The target is NADH dehydrogenase [ubiquinone] 1 alpha subcomplex subunit 8-B, from Embryophyta.

Target sequence: MSSAVDATGNPIPTSAVLTASAKHIGMRCMPENVAFLKCKKNDPNPEKCLDKGRDVTRCVLGLLKDLHQKCQKEMDDYVGCMYYYTNEFDLCRKEQEAFEKVCPLK

Starting minibinder sequence: NFDFSGEKEEIKELAKEFAKEIAEEVGFEDEDDFDELDFSEEELKQAAAIFSFILTFMDIVLSKKEVKAMLKALKKLR

All structures and changes in binding here are computed, not measured.

## Trial 1: Q46→L

Binder Q46 rests against target A22 and K23. What is the expected effect of Q46→L?

It is expected to diminish binding greatly, and no reliable bound arrangement emerges. This spot may need a polar side chain. The starting design remains the current lead.

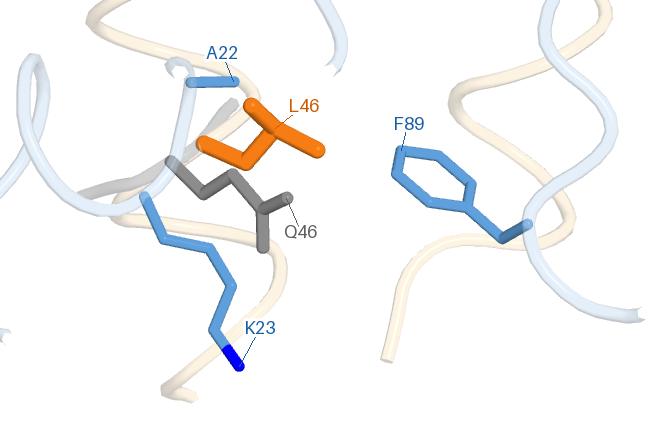
Q46→L near target A22, K23 and F89, with the old side chain gray, the new one orange and target residues blue. The close-ups each come from a single predicted structure, whose polar contacts are dashed; some don't hold up in repeat predictions, and the text doesn't count them.

## Trial 2: L62→V

L62, in a binder loop, touches target T14 and S15. Does L62→V weaken binding?

Yes, predicted binding drops sharply, leaving the binder's placement uncertain. Valine may be too short to reach the same surface.

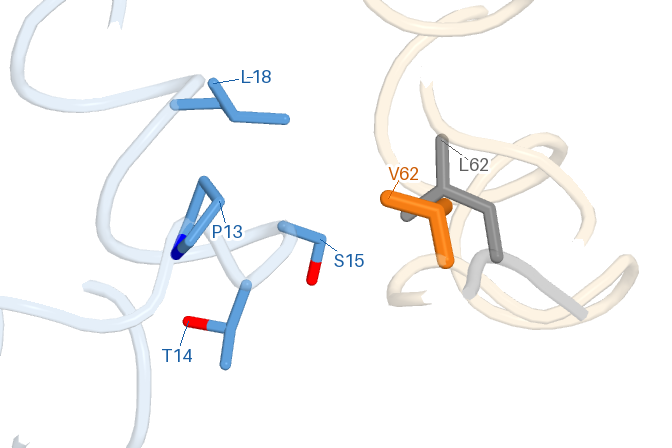
L62→V near target P13, T14, S15 and L18.

## Trial 3: A49→E and L77→A

Binder A49 meets target I25, and binder L77 meets target F89. How do A49→E and L77→A affect the favorability of binding?

It goes far down in the prediction, with no dependable structure. A buried charge or lost hydrophobic contact could each be responsible.

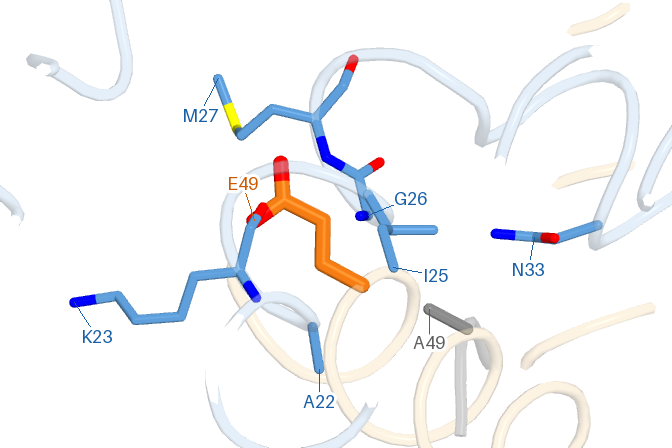
A49→E, overlaid on the earlier pose, near target A22, I25, G26 and N33.

## Trial 4: A49→S

A49, in the binder's third helix, lies against target I25. Is A49→S cause for worry?

No, predicted binding is about the same, and the current lead stays. Serine touches target A22 and I25 and hydrogen-bonds to target N33 and the backbone of A22 and G26. These bonds may only repay the cost of taking its hydroxyl out of water.

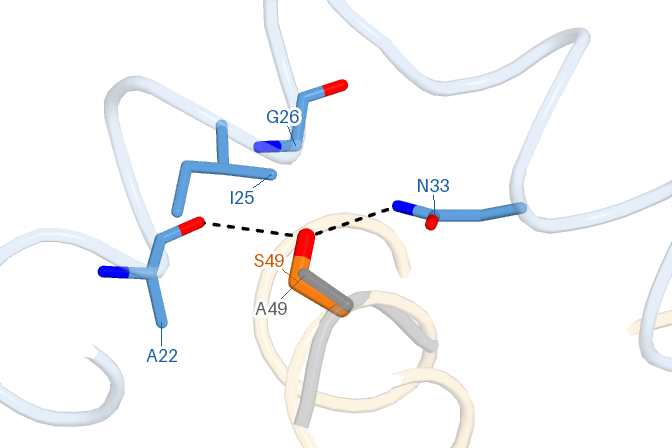
A49→S near target A22, I25, G26 and N33.

## Trial 5: S52→I

Binder S52 hydrogen-bonds to the side chain and backbone of target N33. What should S52→I do to binding?

It is expected to weaken binding severely, and no convincing complex results. Isoleucine lacks the hydroxyl for these bonds and probably crowds the site.

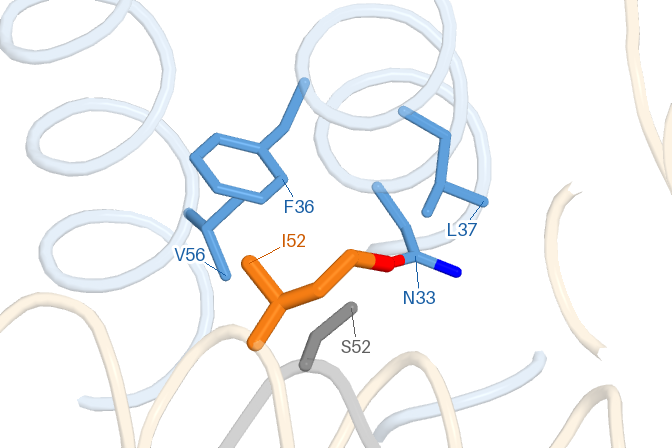
S52→I near target N33, F36, L37 and V56.

## Trial 6: T56→I

T56, in the binder's third helix, grazes target F36, V56 and T57. Does T56→I weaken binding?

No, it is predicted to strengthen it, and this variant becomes the current lead. Isoleucine settles against target F36, G53 and V56. Filling this nonpolar patch apparently outweighs losing binder S52's bond to the side chain of target N33.

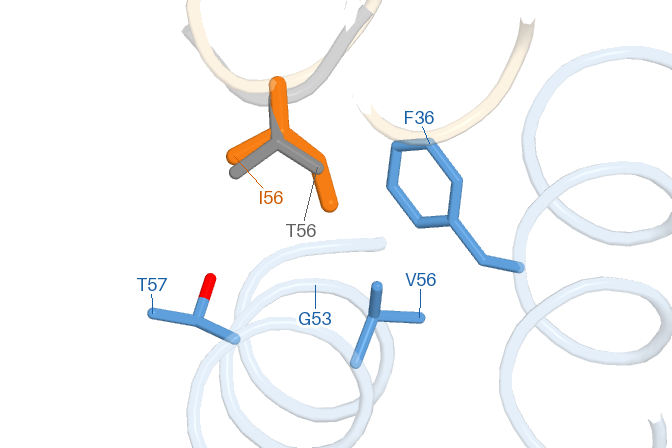
T56→I near target F36, G53, V56 and T57.

## Trial 7: L14→Q and E66→L

Binder L14 lies along target K38 and K41, while binder E66 touches target S15. How does the favorability of binding respond to L14→Q and E66→L?

It is computed to fall steeply, with no settled placement. Glutamine may suit the lysines' hydrocarbon stems poorly, or leucine the polar serine.

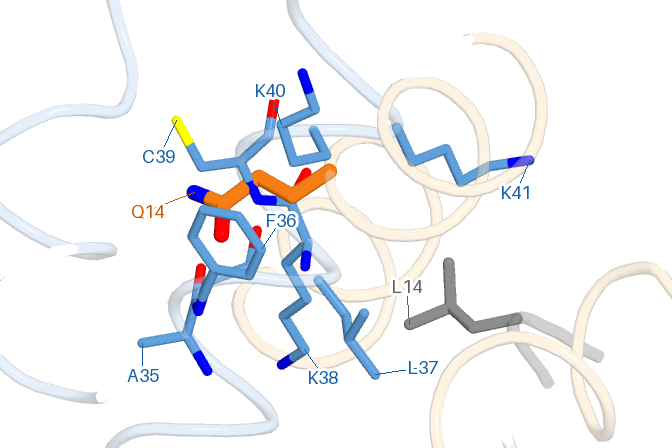
L14→Q, overlaid on the earlier pose, near target L37, K38 and K41.

## Trial 8: F2→L and E17→L

Binder F2 covers target M30, P31 and V34, and binder E17 forms a salt bridge with target K41. Might F2→L and E17→L wreck binding?

No, predicted binding hardly moves, and neither is kept. Binder L2 makes no lasting contact, L17 still touches target K41, and binder L14 gains target L37. The lost contacts may be peripheral, or offset by that gain.

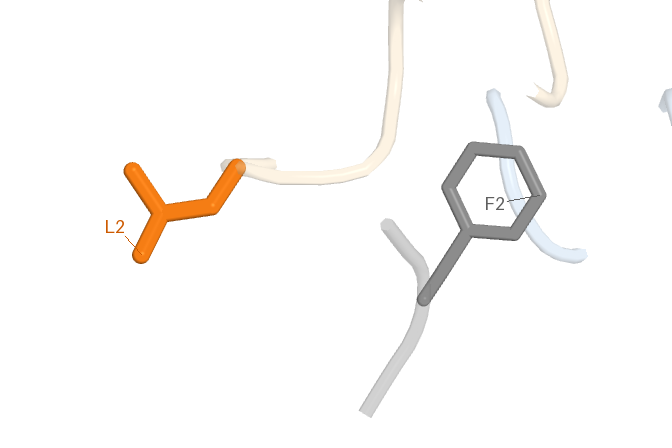
F2→L, with the old binder overlaid on the new pose and no target residue close enough to draw.

## Trial 9: S52→W and F53→G

Binder S52 bonds to the backbone of target N33, and binder F53 contacts target L18, I25 and V60. What is expected from S52→W and F53→G?

Binding is expected to be much weaker, and the complex is uncertain. Tryptophan may not fit, and glycine may loosen the helix.

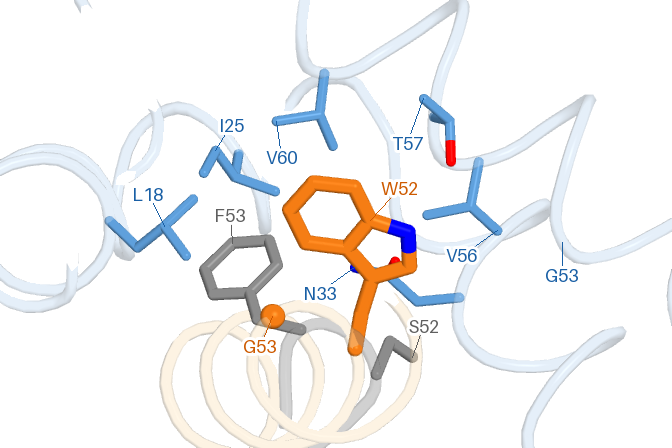
S52→W and F53→G near target L18, I25, N33 and V60.

## Trial 10: A15→V

A15, in the binder's first helix, has no consistent target contact. Does A15→V weaken binding?

No, modelled binding looks unaffected, probably because valine also stays off the target. Binder L14 gains target L37, while binder E10 loses its salt bridge to target K38. Alanine stays.

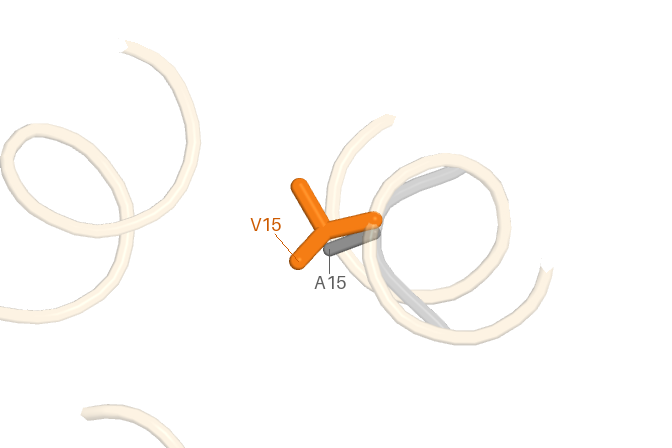
A15→V, with no target residue close enough to draw.

## Trial 11: E66→L and K72→N

In the binder's fourth helix, E66 touches target S15 and K72 pairs with target E88. How do E66→L and K72→N change the favorability of binding?

It drops greatly in the prediction, without a trustworthy structure. Losing the salt bridge may matter, though E66→L, shared with trial 7, is also suspect.

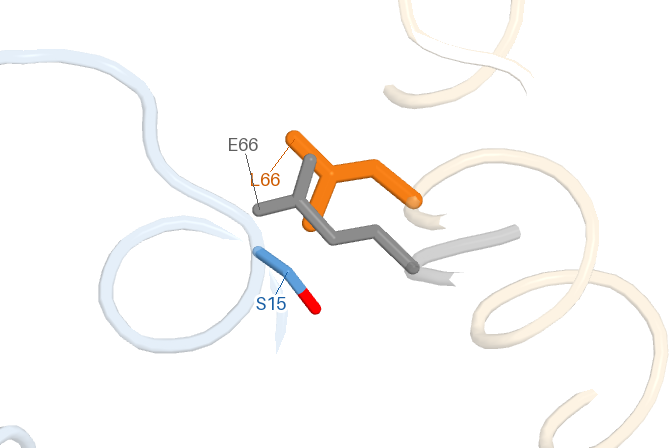
E66→L near target S15.

## Trial 12: A49→R

Binder A49 sits against target I25. Should A49→R be a concern?

Yes, binding is predicted to worsen drastically, with no clear placement. Since serine is tolerated here, the likely problem is that a long, charged side chain has no room.

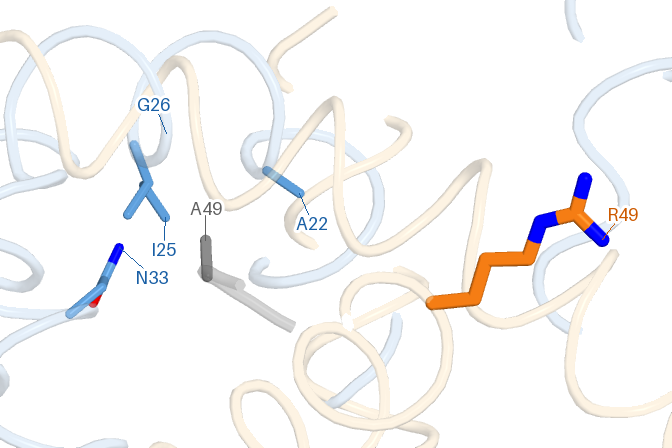
A49→R, overlaid on the earlier pose, near target A22, I25, G26 and N33.

## Trial 13: L14→V and F18→P

Binder L14 contacts target K38 and K41, and binder F18 covers target L37, K40 and K41. What effect should L14→V and F18→P have?

They are expected to diminish binding greatly, and no reliable complex emerges. Both remove hydrophobic surface, and proline may also break the first helix.

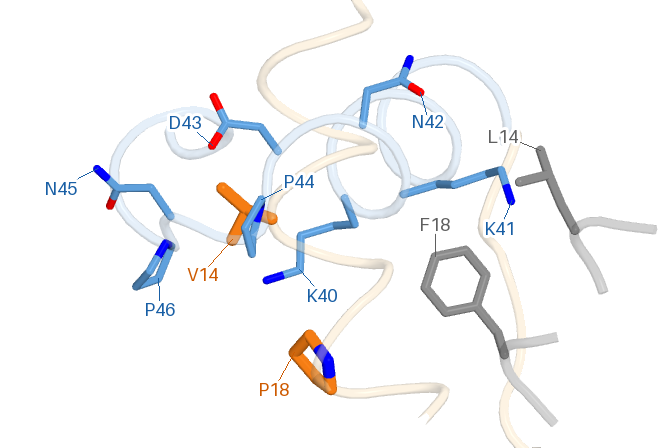
L14→V and F18→P, overlaid on the earlier pose, near target K40, K41 and N42.

## Trial 14: F51→K and F57→E

Binder F51 brushes target L37, and binder F57 rests on target P13. Do F51→K and F57→E weaken binding?

Yes, by a large predicted margin, leaving the arrangement unresolved. Trading aromatic rings for charges could disrupt the interface or the binder's own fold.

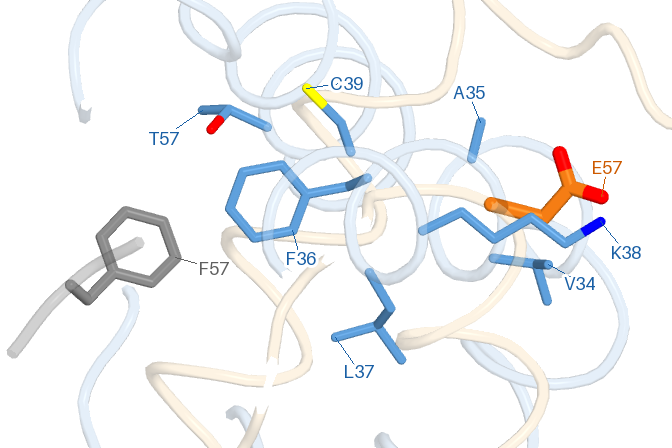
F57→E, overlaid on the earlier pose, near target F36, L37 and T57.

## Trial 15: F53→A and I56→T

Binder F53 contacts target L18, I25 and V60, and binder I56 contacts target F36, G53 and V56. How do F53→A and I56→T affect the favorability of binding?

It is predicted to go up, so this variant becomes the current lead, undoing trial 6. Binder A53 keeps target L18, and binder T56 touches target V56 and T57. Binder S52 now bonds to the side chain of target N33 instead of its backbone, and binder K76 loses a bond to target R93.

Binder F57 gains target V60 and L61, suggesting that removing one ring lets another sit deeper. Because threonine restores the starting residue, F53→A alone separates this design from the lower-ranked start.

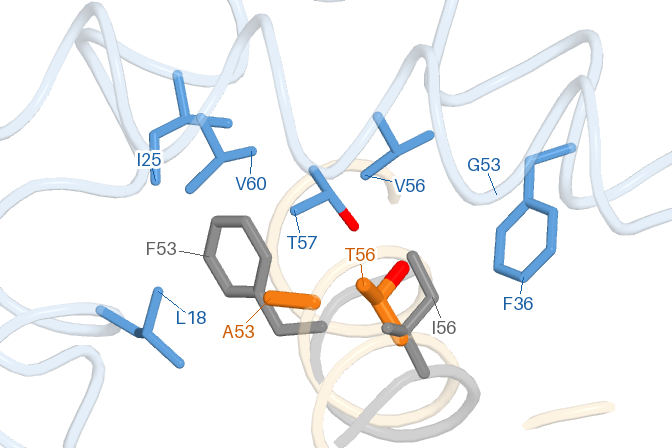
F53→A and I56→T near target L18, I25, F36, V56, T57 and V60.

## Trial 16: F57→I

Binder F57 now nestles among target P13, L18, V60 and L61. Could F57→I wreck binding?

Yes, binding is predicted to suffer badly. Isoleucine retains only target L18, and binder L62, E66 and A69 also lose contacts. The broad ring probably spans this hydrophobic patch and positions the segment that follows.

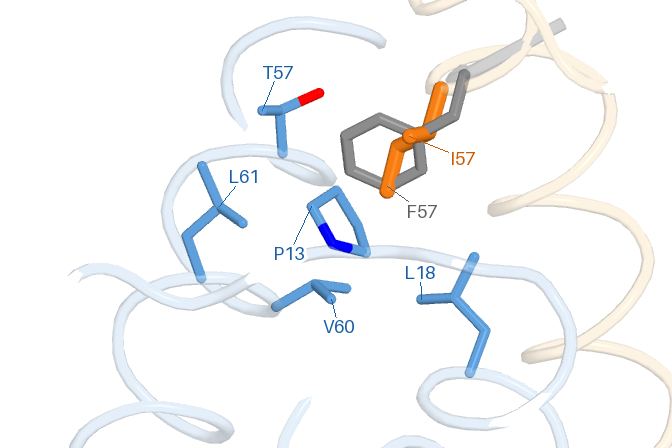
F57→I near target P13, L18, T57, V60 and L61.

## Trial 17: I50→L

I50, in the binder's third helix, touches target A22. What is the expected effect of I50→L?

Essentially none is expected, and the current lead stands. Leucine also touches target A22, so the similarly sized side chains seem interchangeable. Binder F57 gains target T57, while binder K76 loses its salt bridge to target D90.

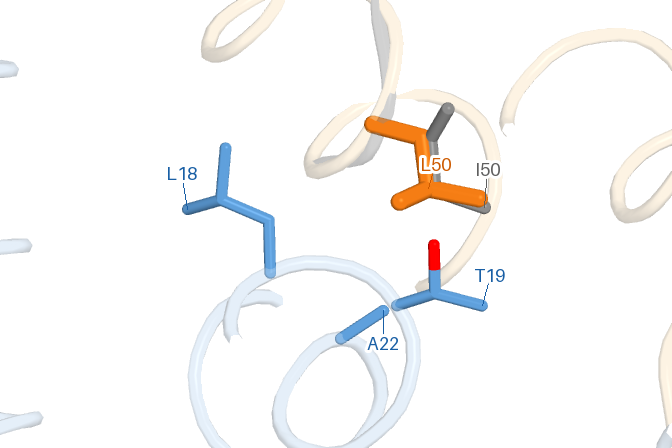
I50→L near target L18, T19 and A22.

## Trial 18: S52→L

Binder S52 hydrogen-bonds to target N33. Does S52→L weaken binding?

Yes, the predicted loss is large. Leucine touches target N33, F36 and L37 but cannot make that bond, and the binder's first helix loses contacts with target V34 and K38. The added bulk may pry the surfaces apart.

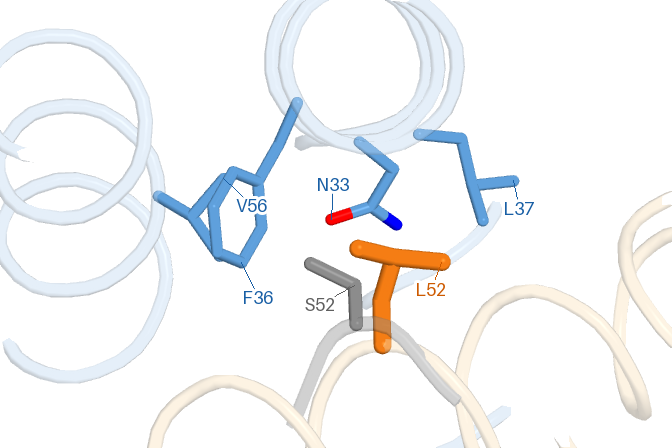
S52→L near target N33, F36, L37 and V56.

## Trial 19: I50→M

Binder I50 leans on target A22. How does I50→M affect the favorability of binding?

It is computed to rise, and the replacement is kept. Methionine touches target T19 as well as A22. Binder S52 gains target L37 and binder F57 gains target T57, though some contacts with target E88, F89 and D90 disappear. Since leucine makes little difference, methionine's longer, flexible reach is the likely advantage.

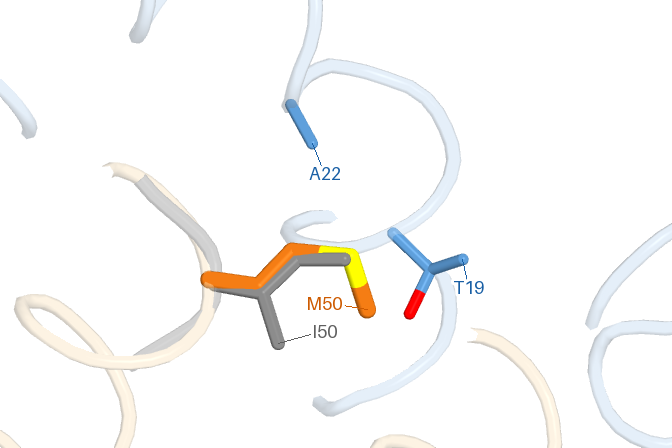
I50→M near target T19 and A22.

## What the predictions favor

The best design overall comes from trial 19. It carries I50→M and F53→A and is predicted to bind far better than the start.

Final sequence: NFDFSGEKEEIKELAKEFAKEIAEEVGFEDEDDFDELDFSEEELKQAAAMFSAILTFMDIVLSKKEVKAMLKALKKLR

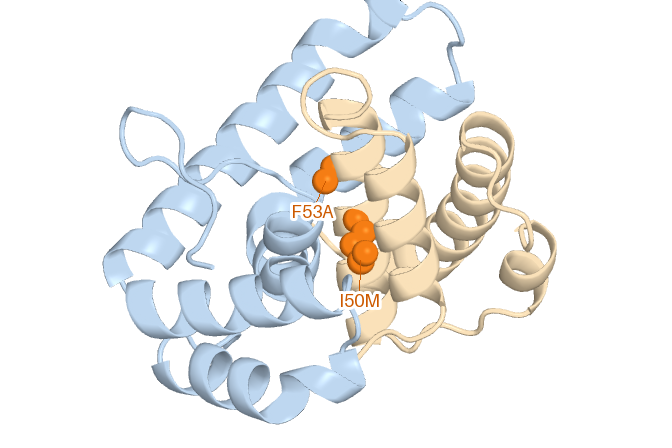
The final complex, with the target pale blue, the binder pale orange and side chains that differ from the start as orange spheres.

The predictions favor an interface built on the binder's third helix, with side chains sized to each site. Binder position 49 suits alanine or serine, and 52 suits a serine that bonds to target N33. Position 50 favors a long, flexible hydrophobic residue over target T19 and A22. Alanine at binder 53 pairs well with phenylalanine at 57, which covers target P13, L18, V60 and L61. Isoleucine at binder 56 helps alongside F53 but is untested alongside A53.

On the flanks, binder L14 and F18 cover the target helix around K41, binder L62 reaches target T14 and S15, and binder K72 pairs with target E88. Of these, only L62 is tested alone.

The predictions argue against bulk at binder 49 or 52, leucine in place of binder Q46, and smaller side chains at binder 57 or 62.